Engineer: The target is ribosome-binding factor A from Bacillota: MNIERVNSELQKRITDILRNDINDPRMDSLGIITIMEVQASSDLDNCKVYISVYGGEAKGNDAIKILQSMSNYIRKLLFERMKIRKVPFLTFHLDNTLDYVSKISSLIDETNKNKK

The starting nanobody is: DVQLVESGGGLVQPGGSLRLSCAYSGSTSGIFAVDWYRQAPGKERELVAGITFYYGGGADSTNYADSVKGRFTISRDSAKNTVYLQMNSLKPEDTAVYYCNADQFVGTYFKKYWGQGTQVTVSS

Predicted complex (target, then binder):
Amino acid sequence: MNIERVNSELQKRITDILRNDINDPRMDSLGIITIMEVQASSDLDNCKVYISVYGGEAKGNDAIKILQSMSNYIRKLLFERMKIRKVPFLTFHLDNTLDYVSKISSLIDETNKNKK
Amino acid sequence: DVQLVESGGGLVQPGGSLRLSCAYSGSTSGIFAVDWYRQAPGKERELVAGITFYYGGGADSTNYADSVKGRFTISRDSAKNTVYLQMNSLKPEDTAVYYCNADQFVGTYFKKYWGQGTQVTVSS
């Protein structure tokens, strides 16, 4: 089994599911969800899903709670569409990379203002 | 294994009400959704209503076939391991055998279970 291919397929399928296939009204509050990275364990028992959330009313931790509450439903859809016997547990995590880039950009902007 | 037992069916006049129960027992850890289906004589089994349990105490999600919206309500009592279908304003067209179905993850493996059914007859 090639874990890099498994991670790529999981990322694709989870992205499609979150964007197109969930009719839960709480998804409307999440804004734009980007799957940044997927890390399945080699035994496929567990899968970490790193997300970024932009433009929604939900805060990052609240978005994680909403997505985590849907994990078994998402896993059912993965089962049906990937035609796999074993569907890992999903844990959703906030990826802070965009926040870090924003903080660095703000610091650079402040530095440039002061160099006048 | 999980066993599902439906109850609450019977004979009722048009406009009447019934409440169906789906009790699940056995190795029930990991059950996350219960659906009601019905099958009228000579017809295919059709979805009536479903309830999806949110892990960690979130609100349940429910869905209904168009033919029963506003008349039927699905709910659960997690302490009793039971899902209910409250059927109001019953019509002769609702006559069918009603089955419950449960979805479960046992660890990473998906499983699906069916009950034996309960008869609902709506007739003058």

Analyst: Every structure and binding outcome here is a prediction, with no experimental measurements behind it.

Engineer: Numbering each chain sequentially, the binder's CDR3 has D103 salt-bridging target K76, and T108 contacting target D45, K86, V87 and F89. Which way does D103Q with T108K shift affinity?

Analyst: Sharply downward in the prediction, with no reliable pose. Removing an acid and adding a lysine probably suits this basic surface poorly, though either substitution could be responsible.

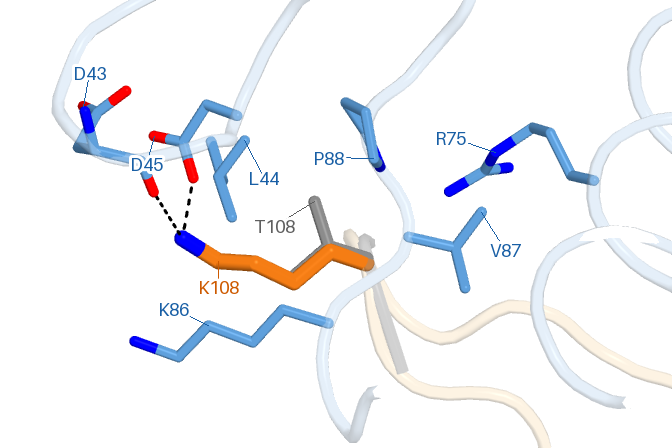
T108K near target D45, K86 and V87, with the old side chain gray, the new one orange and target residues blue. Here and below, any dashes link polar atoms that lie close in one sampled model; the text counts only contacts that most of the models share.

Engineer: F32 in CDR1 rests against target N72 and K76, and F110 in CDR3 against target K76 and F79. How's binding affected by F32L with F110Y?

Analyst: Very negatively, as modelled; the placement becomes uncertain. Both rings flank the target's lysine, so shrinking one and adding a hydroxyl to the other may disturb that fit.

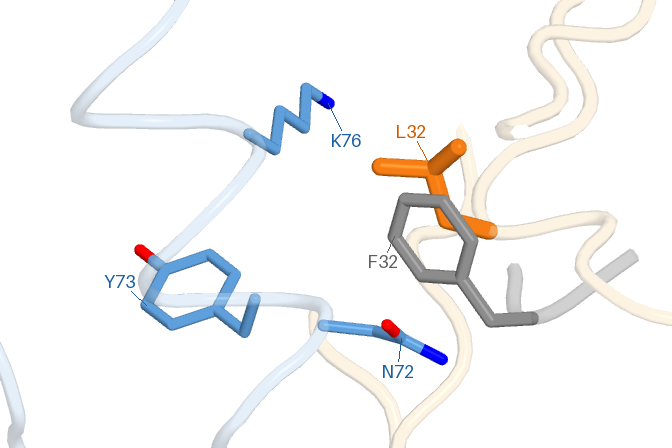
F32L beside target N72, Y73 and K76.

Engineer: Y54 in CDR2 hydrogen-bonds to target D24 and touches R26, S69 and M70. What's the outcome of Y54S together with F32R?

Analyst: A large predicted reduction, without a dependable pose. Two aromatic surfaces disappear, and the arginine may be repelled by target K76.

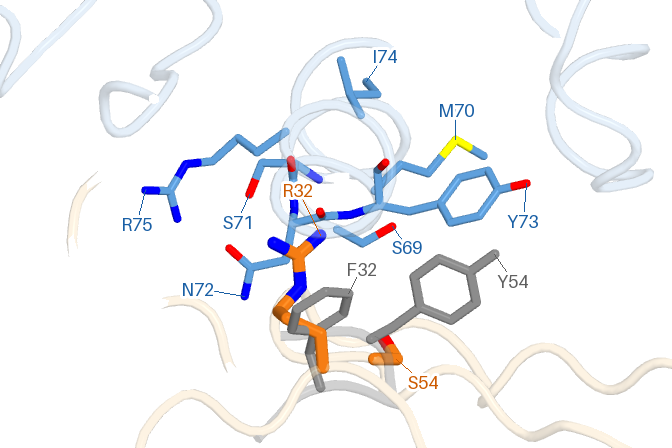
Y54S and F32R overlaid on the reference pose, near target S69, M70 and N72.

Engineer: Would D103G alone, replacing the acid paired with target K76, bind better or worse than the reference?

Analyst: It's predicted to be far worse, with no convincing pose. This isolates position 103. The salt bridge probably matters, though glycine could also loosen the loop.

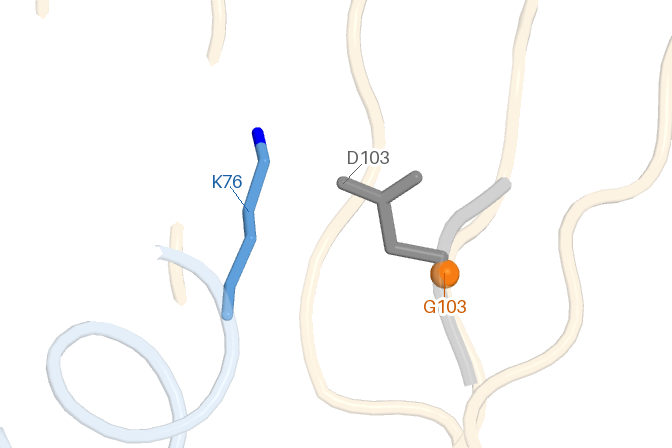
D103G beside target K76.

Engineer: Does F32S with F110L, changing both rings around target K76, compromise recognition?

Analyst: Yes, predicted recognition suffers badly, and no clear pose emerges. Smaller side chains presumably cover less of the lysine's hydrocarbon stem.

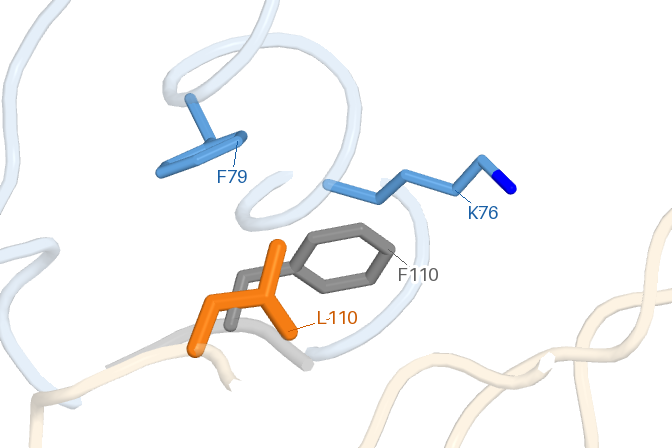
F110L near target K76 and F79.

Engineer: In CDR3, F105 lies against target N72, R75, K76 and V87, and Y109 against target R85 and K86. Which way does F105M with Y109N move affinity?

Analyst: Computed affinity drops steeply, and the pose is unresolved. Flexible methionine may replace a flat ring poorly, but I can't separate its effect from the asparagine's.

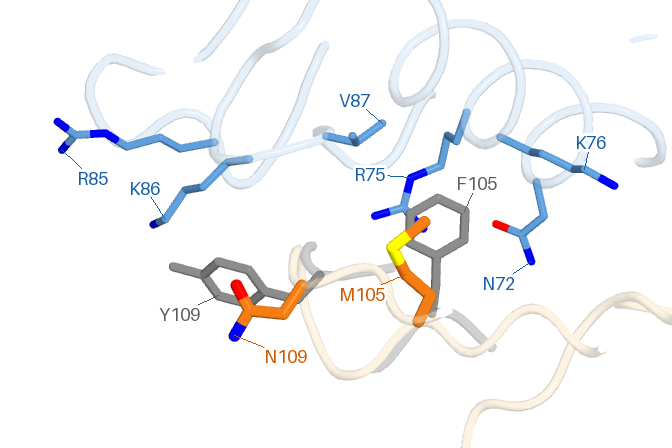
F105M and Y109N among target R75, K76, R85 and K86.

Engineer: Back at the phenylalanines flanking target K76, how's binding affected by F32Q with F110D?

Analyst: Very negatively in the prediction, with no trustworthy placement. An acid near lysine sounds attractive, but it apparently can't make up for the lost nonpolar surface.

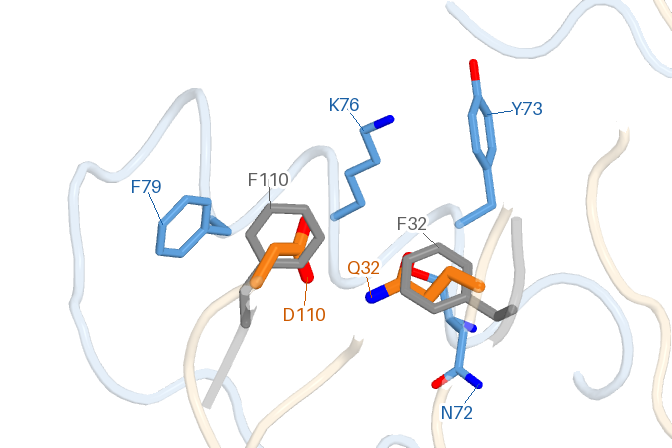
F32Q and F110D overlaid on the reference pose, near target N72, K76 and F79.

Engineer: G107 makes a backbone hydrogen bond to target R75, which F105 also touches. What comes of F105I with G107S?

Analyst: A large reduction in expected binding, and no settled pose. Branched isoleucine may fit badly, or the loop may need glycine's backbone freedom.

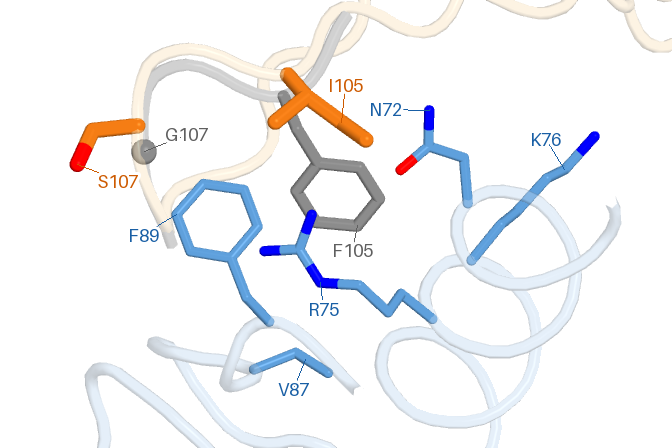
F105I and G107S near target R75, K76 and V87.

Engineer: D103 and F110 both meet target K76. Would the D103Y, F110W variant bind better or worse?

Analyst: Far worse than the reference, as modelled, with no credible pose. The acid's loss could be enough, judging by D103G, so this says little about tryptophan.

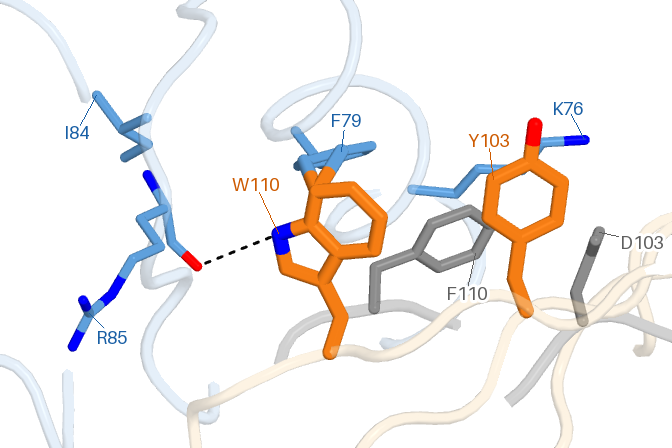
D103Y and F110W near target K76 and F79.

Engineer: T108 shares a backbone hydrogen bond with target V87 and reaches F89, while F110 touches target K76 and F79. Does T108S with F110Y compromise recognition?

Analyst: Yes, predicted recognition weakens, though a pose survives. Serine keeps the V87 bond and hydrogen-bonds to target D45 and L44's backbone, but loses F89. Binder Y54 also leaves target R26. The new bonds may not repay the lost packing. Y110 keeps its position's contacts, hinting that F32L contributed to the earlier collapse.

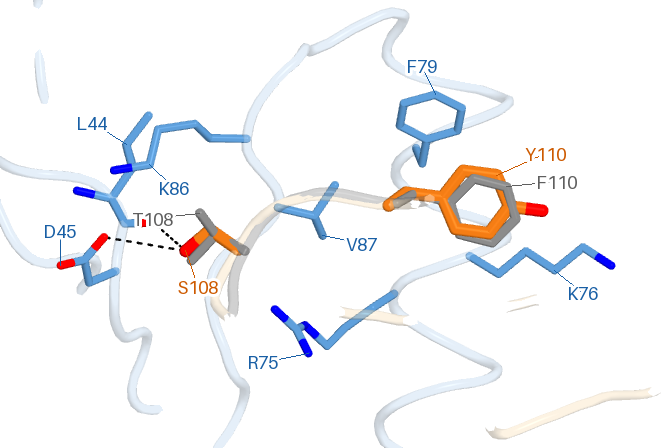
T108S and F110Y near target L44, D45, F79 and V87.

Engineer: Y55 in CDR2 only grazes target S69, and Y109 leans on target R85 and K86. Which way does Y55T with Y109A shift affinity?

Analyst: Upward; affinity likely rises, and this becomes the reference. T55 forms a backbone-to-backbone hydrogen bond with target S69, while A109 just brushes R85. Binder Y54 loses target R26 and S69, and T108 loses F89. The new bond may outweigh those losses, but neither substitution can take sole credit.

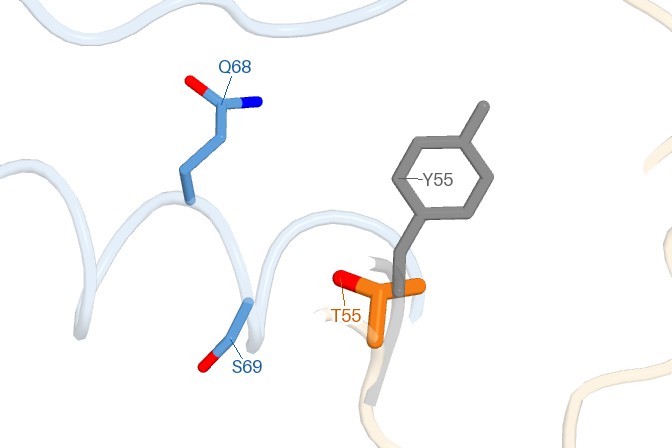
Y55T beside target Q68 and S69.

Engineer: Y54 now touches target D24 and M70. How's binding affected by Y54F?

Analyst: Positively, in the prediction, so we carry it forward. F54 settles against target R26, I66, S69 and M70. Binder F32 gains target Y73, A59's backbone bonds to target R26, and framework S61 bonds to target D24. Dropping the hydroxyl probably lets the ring sit on nonpolar surface while its neighbours take the polar partners.

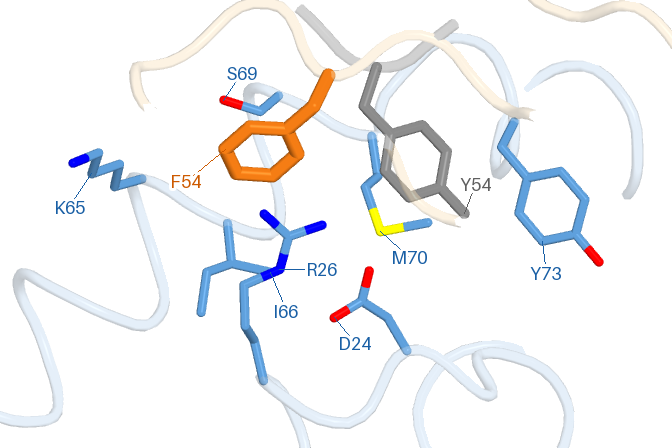
Y54F among target D24, R26, I66 and M70.

Engineer: With F32 against target N72, Y73 and K76, what's the outcome of F32W?

Analyst: A large predicted reduction, with no reliable placement. Even another aromatic fares badly on its own, suggesting a space closely matched to phenylalanine.

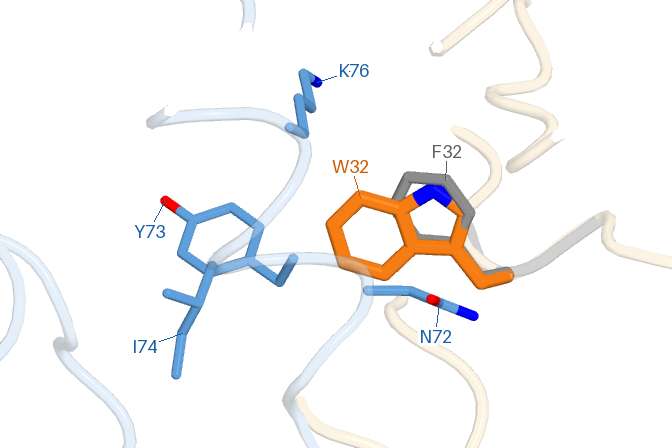
F32W overlaid on the reference pose, near target N72, Y73 and K76.

Engineer: F105 still meets target N72, R75, K76 and V87, and F110 target K76 and F79. Is F105Q with F110Y better or worse?

Analyst: Far worse by prediction, and the pose is uncertain. Y110 has kept its contacts before, so I suspect polar glutamine replacing the ring.

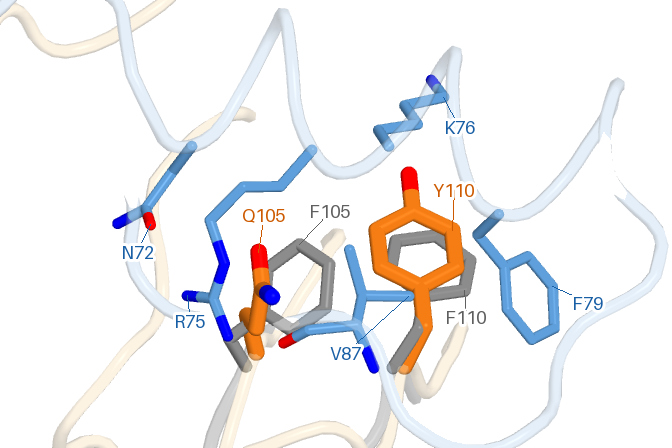
F105Q and F110Y overlaid on the reference pose, near target R75, K76 and F79.

Engineer: T55 now lightly touches target Q68 and S69. Does T55Q compromise recognition?

Analyst: No, predicted recognition is about the same, and the reference keeps threonine. Q55 makes the backbone bond to target S69, and binder T108 regains target F89. A backbone contact plausibly accommodates either side chain.

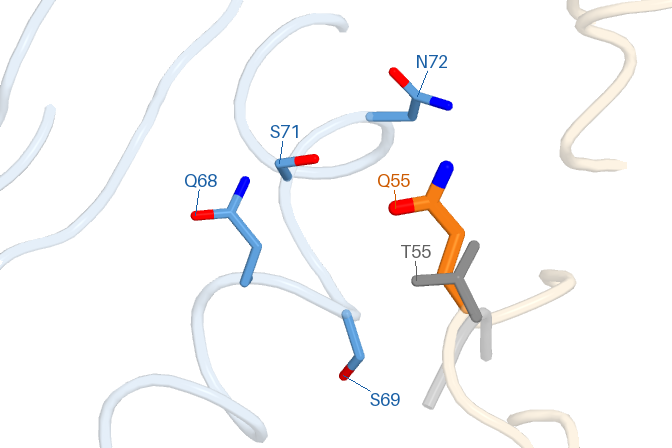
T55Q near target Q68, S69 and N72.

Engineer: F32 and F105 share target N72 and K76. Which way does F32I with F105H move affinity?

Analyst: Steeply downward in the model, leaving no dependable pose. Isoleucine lacks the flat face and histidine is smaller and more polar; either could spoil the packing.

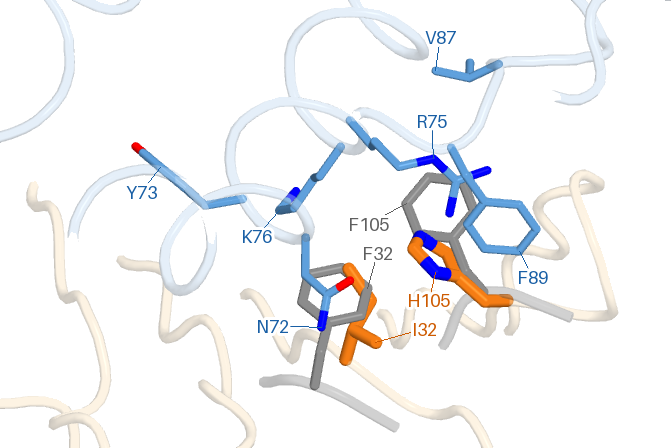
F32I and F105H near target N72, R75 and K76.

Engineer: F54 covers target R26, I66, S69 and M70, while F105 spans target N72, R75, K76 and V87. How's binding affected by F54Y with F105L?

Analyst: Very negatively, as computed, although a pose remains. Y54 returns to target D24, leaving R26 and I66, and the contacts that F32, A59 and S61 had gained vanish. L105 keeps only target N72 and R75. Binder D35 picks up a salt bridge to target K76 and T108 reaches F89, apparently too little compensation. Both substitutions probably contribute.

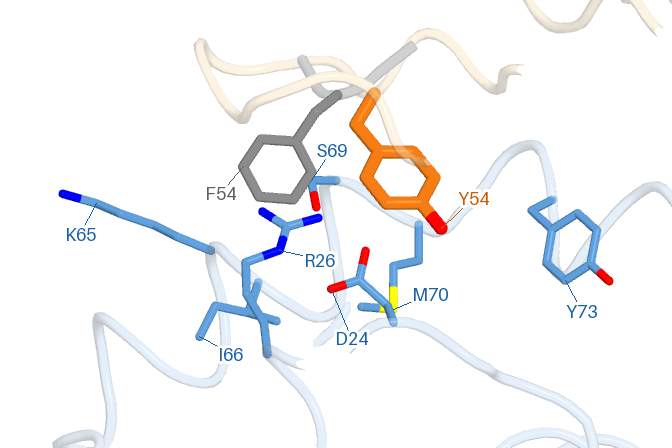
F54Y among target D24, R26, S69 and M70.

Engineer: The reference has F54 on that same patch, and G58 in CDR2 just skimming target R26. What's the outcome of F54L with G58L?

Analyst: A predicted improvement, and a new reference. L54 keeps target S69 and M70, while L58 lies against target K65, I66 and S69. The D35 salt bridge and T108's contact with target F89 appear here too. The leucines may cover the helix better than one ring did, though their separate effects are unknown.

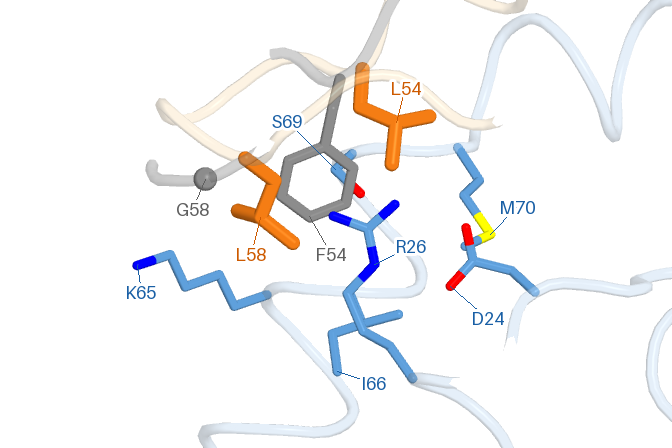
F54L and G58L near target K65, I66, S69 and M70.

Engineer: Which design is best overall?

Analyst: That one, carrying Y54L, Y55T, G58L and Y109A. Its modelled interface is confident, and it's predicted to bind far better than the start: DVQLVESGGGLVQPGGSLRLSCAYSGSTSGIFAVDWYRQAPGKERELVAGITFLTGGLADSTNYADSVKGRFTISRDSAKNTVYLQMNSLKPEDTAVYYCNADQFVGTAFKKYWGQGTQVTVSS

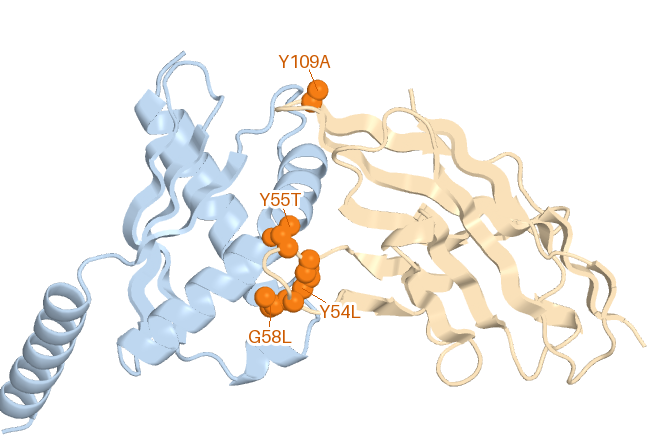
The final complex, with the target pale blue, the binder pale orange and side chains that differ from the start as orange spheres.

Engineer: What does this target want from a binder?

Analyst: The predictions favor surrounding target K76 with binder D103's negative charge and phenylalanines at 32, 105 and 110. The evidence is most direct for 103 and 32, since 105 and 110 change only in pairs. They also favor retaining binder G107 and T108, whose backbones bond to target R75 and V87.

In CDR2, they favor nonpolar side chains at 54 and 58 against target I66, S69 and M70, with threonine or glutamine at 55 allowing a backbone bond to target S69. Binder position 109 can do without its ring. Avoid removing the acid at 103, resizing the ring at 32, restoring the hydroxyl at 54, or trading nonpolar packing for polar groups around the target's lysine.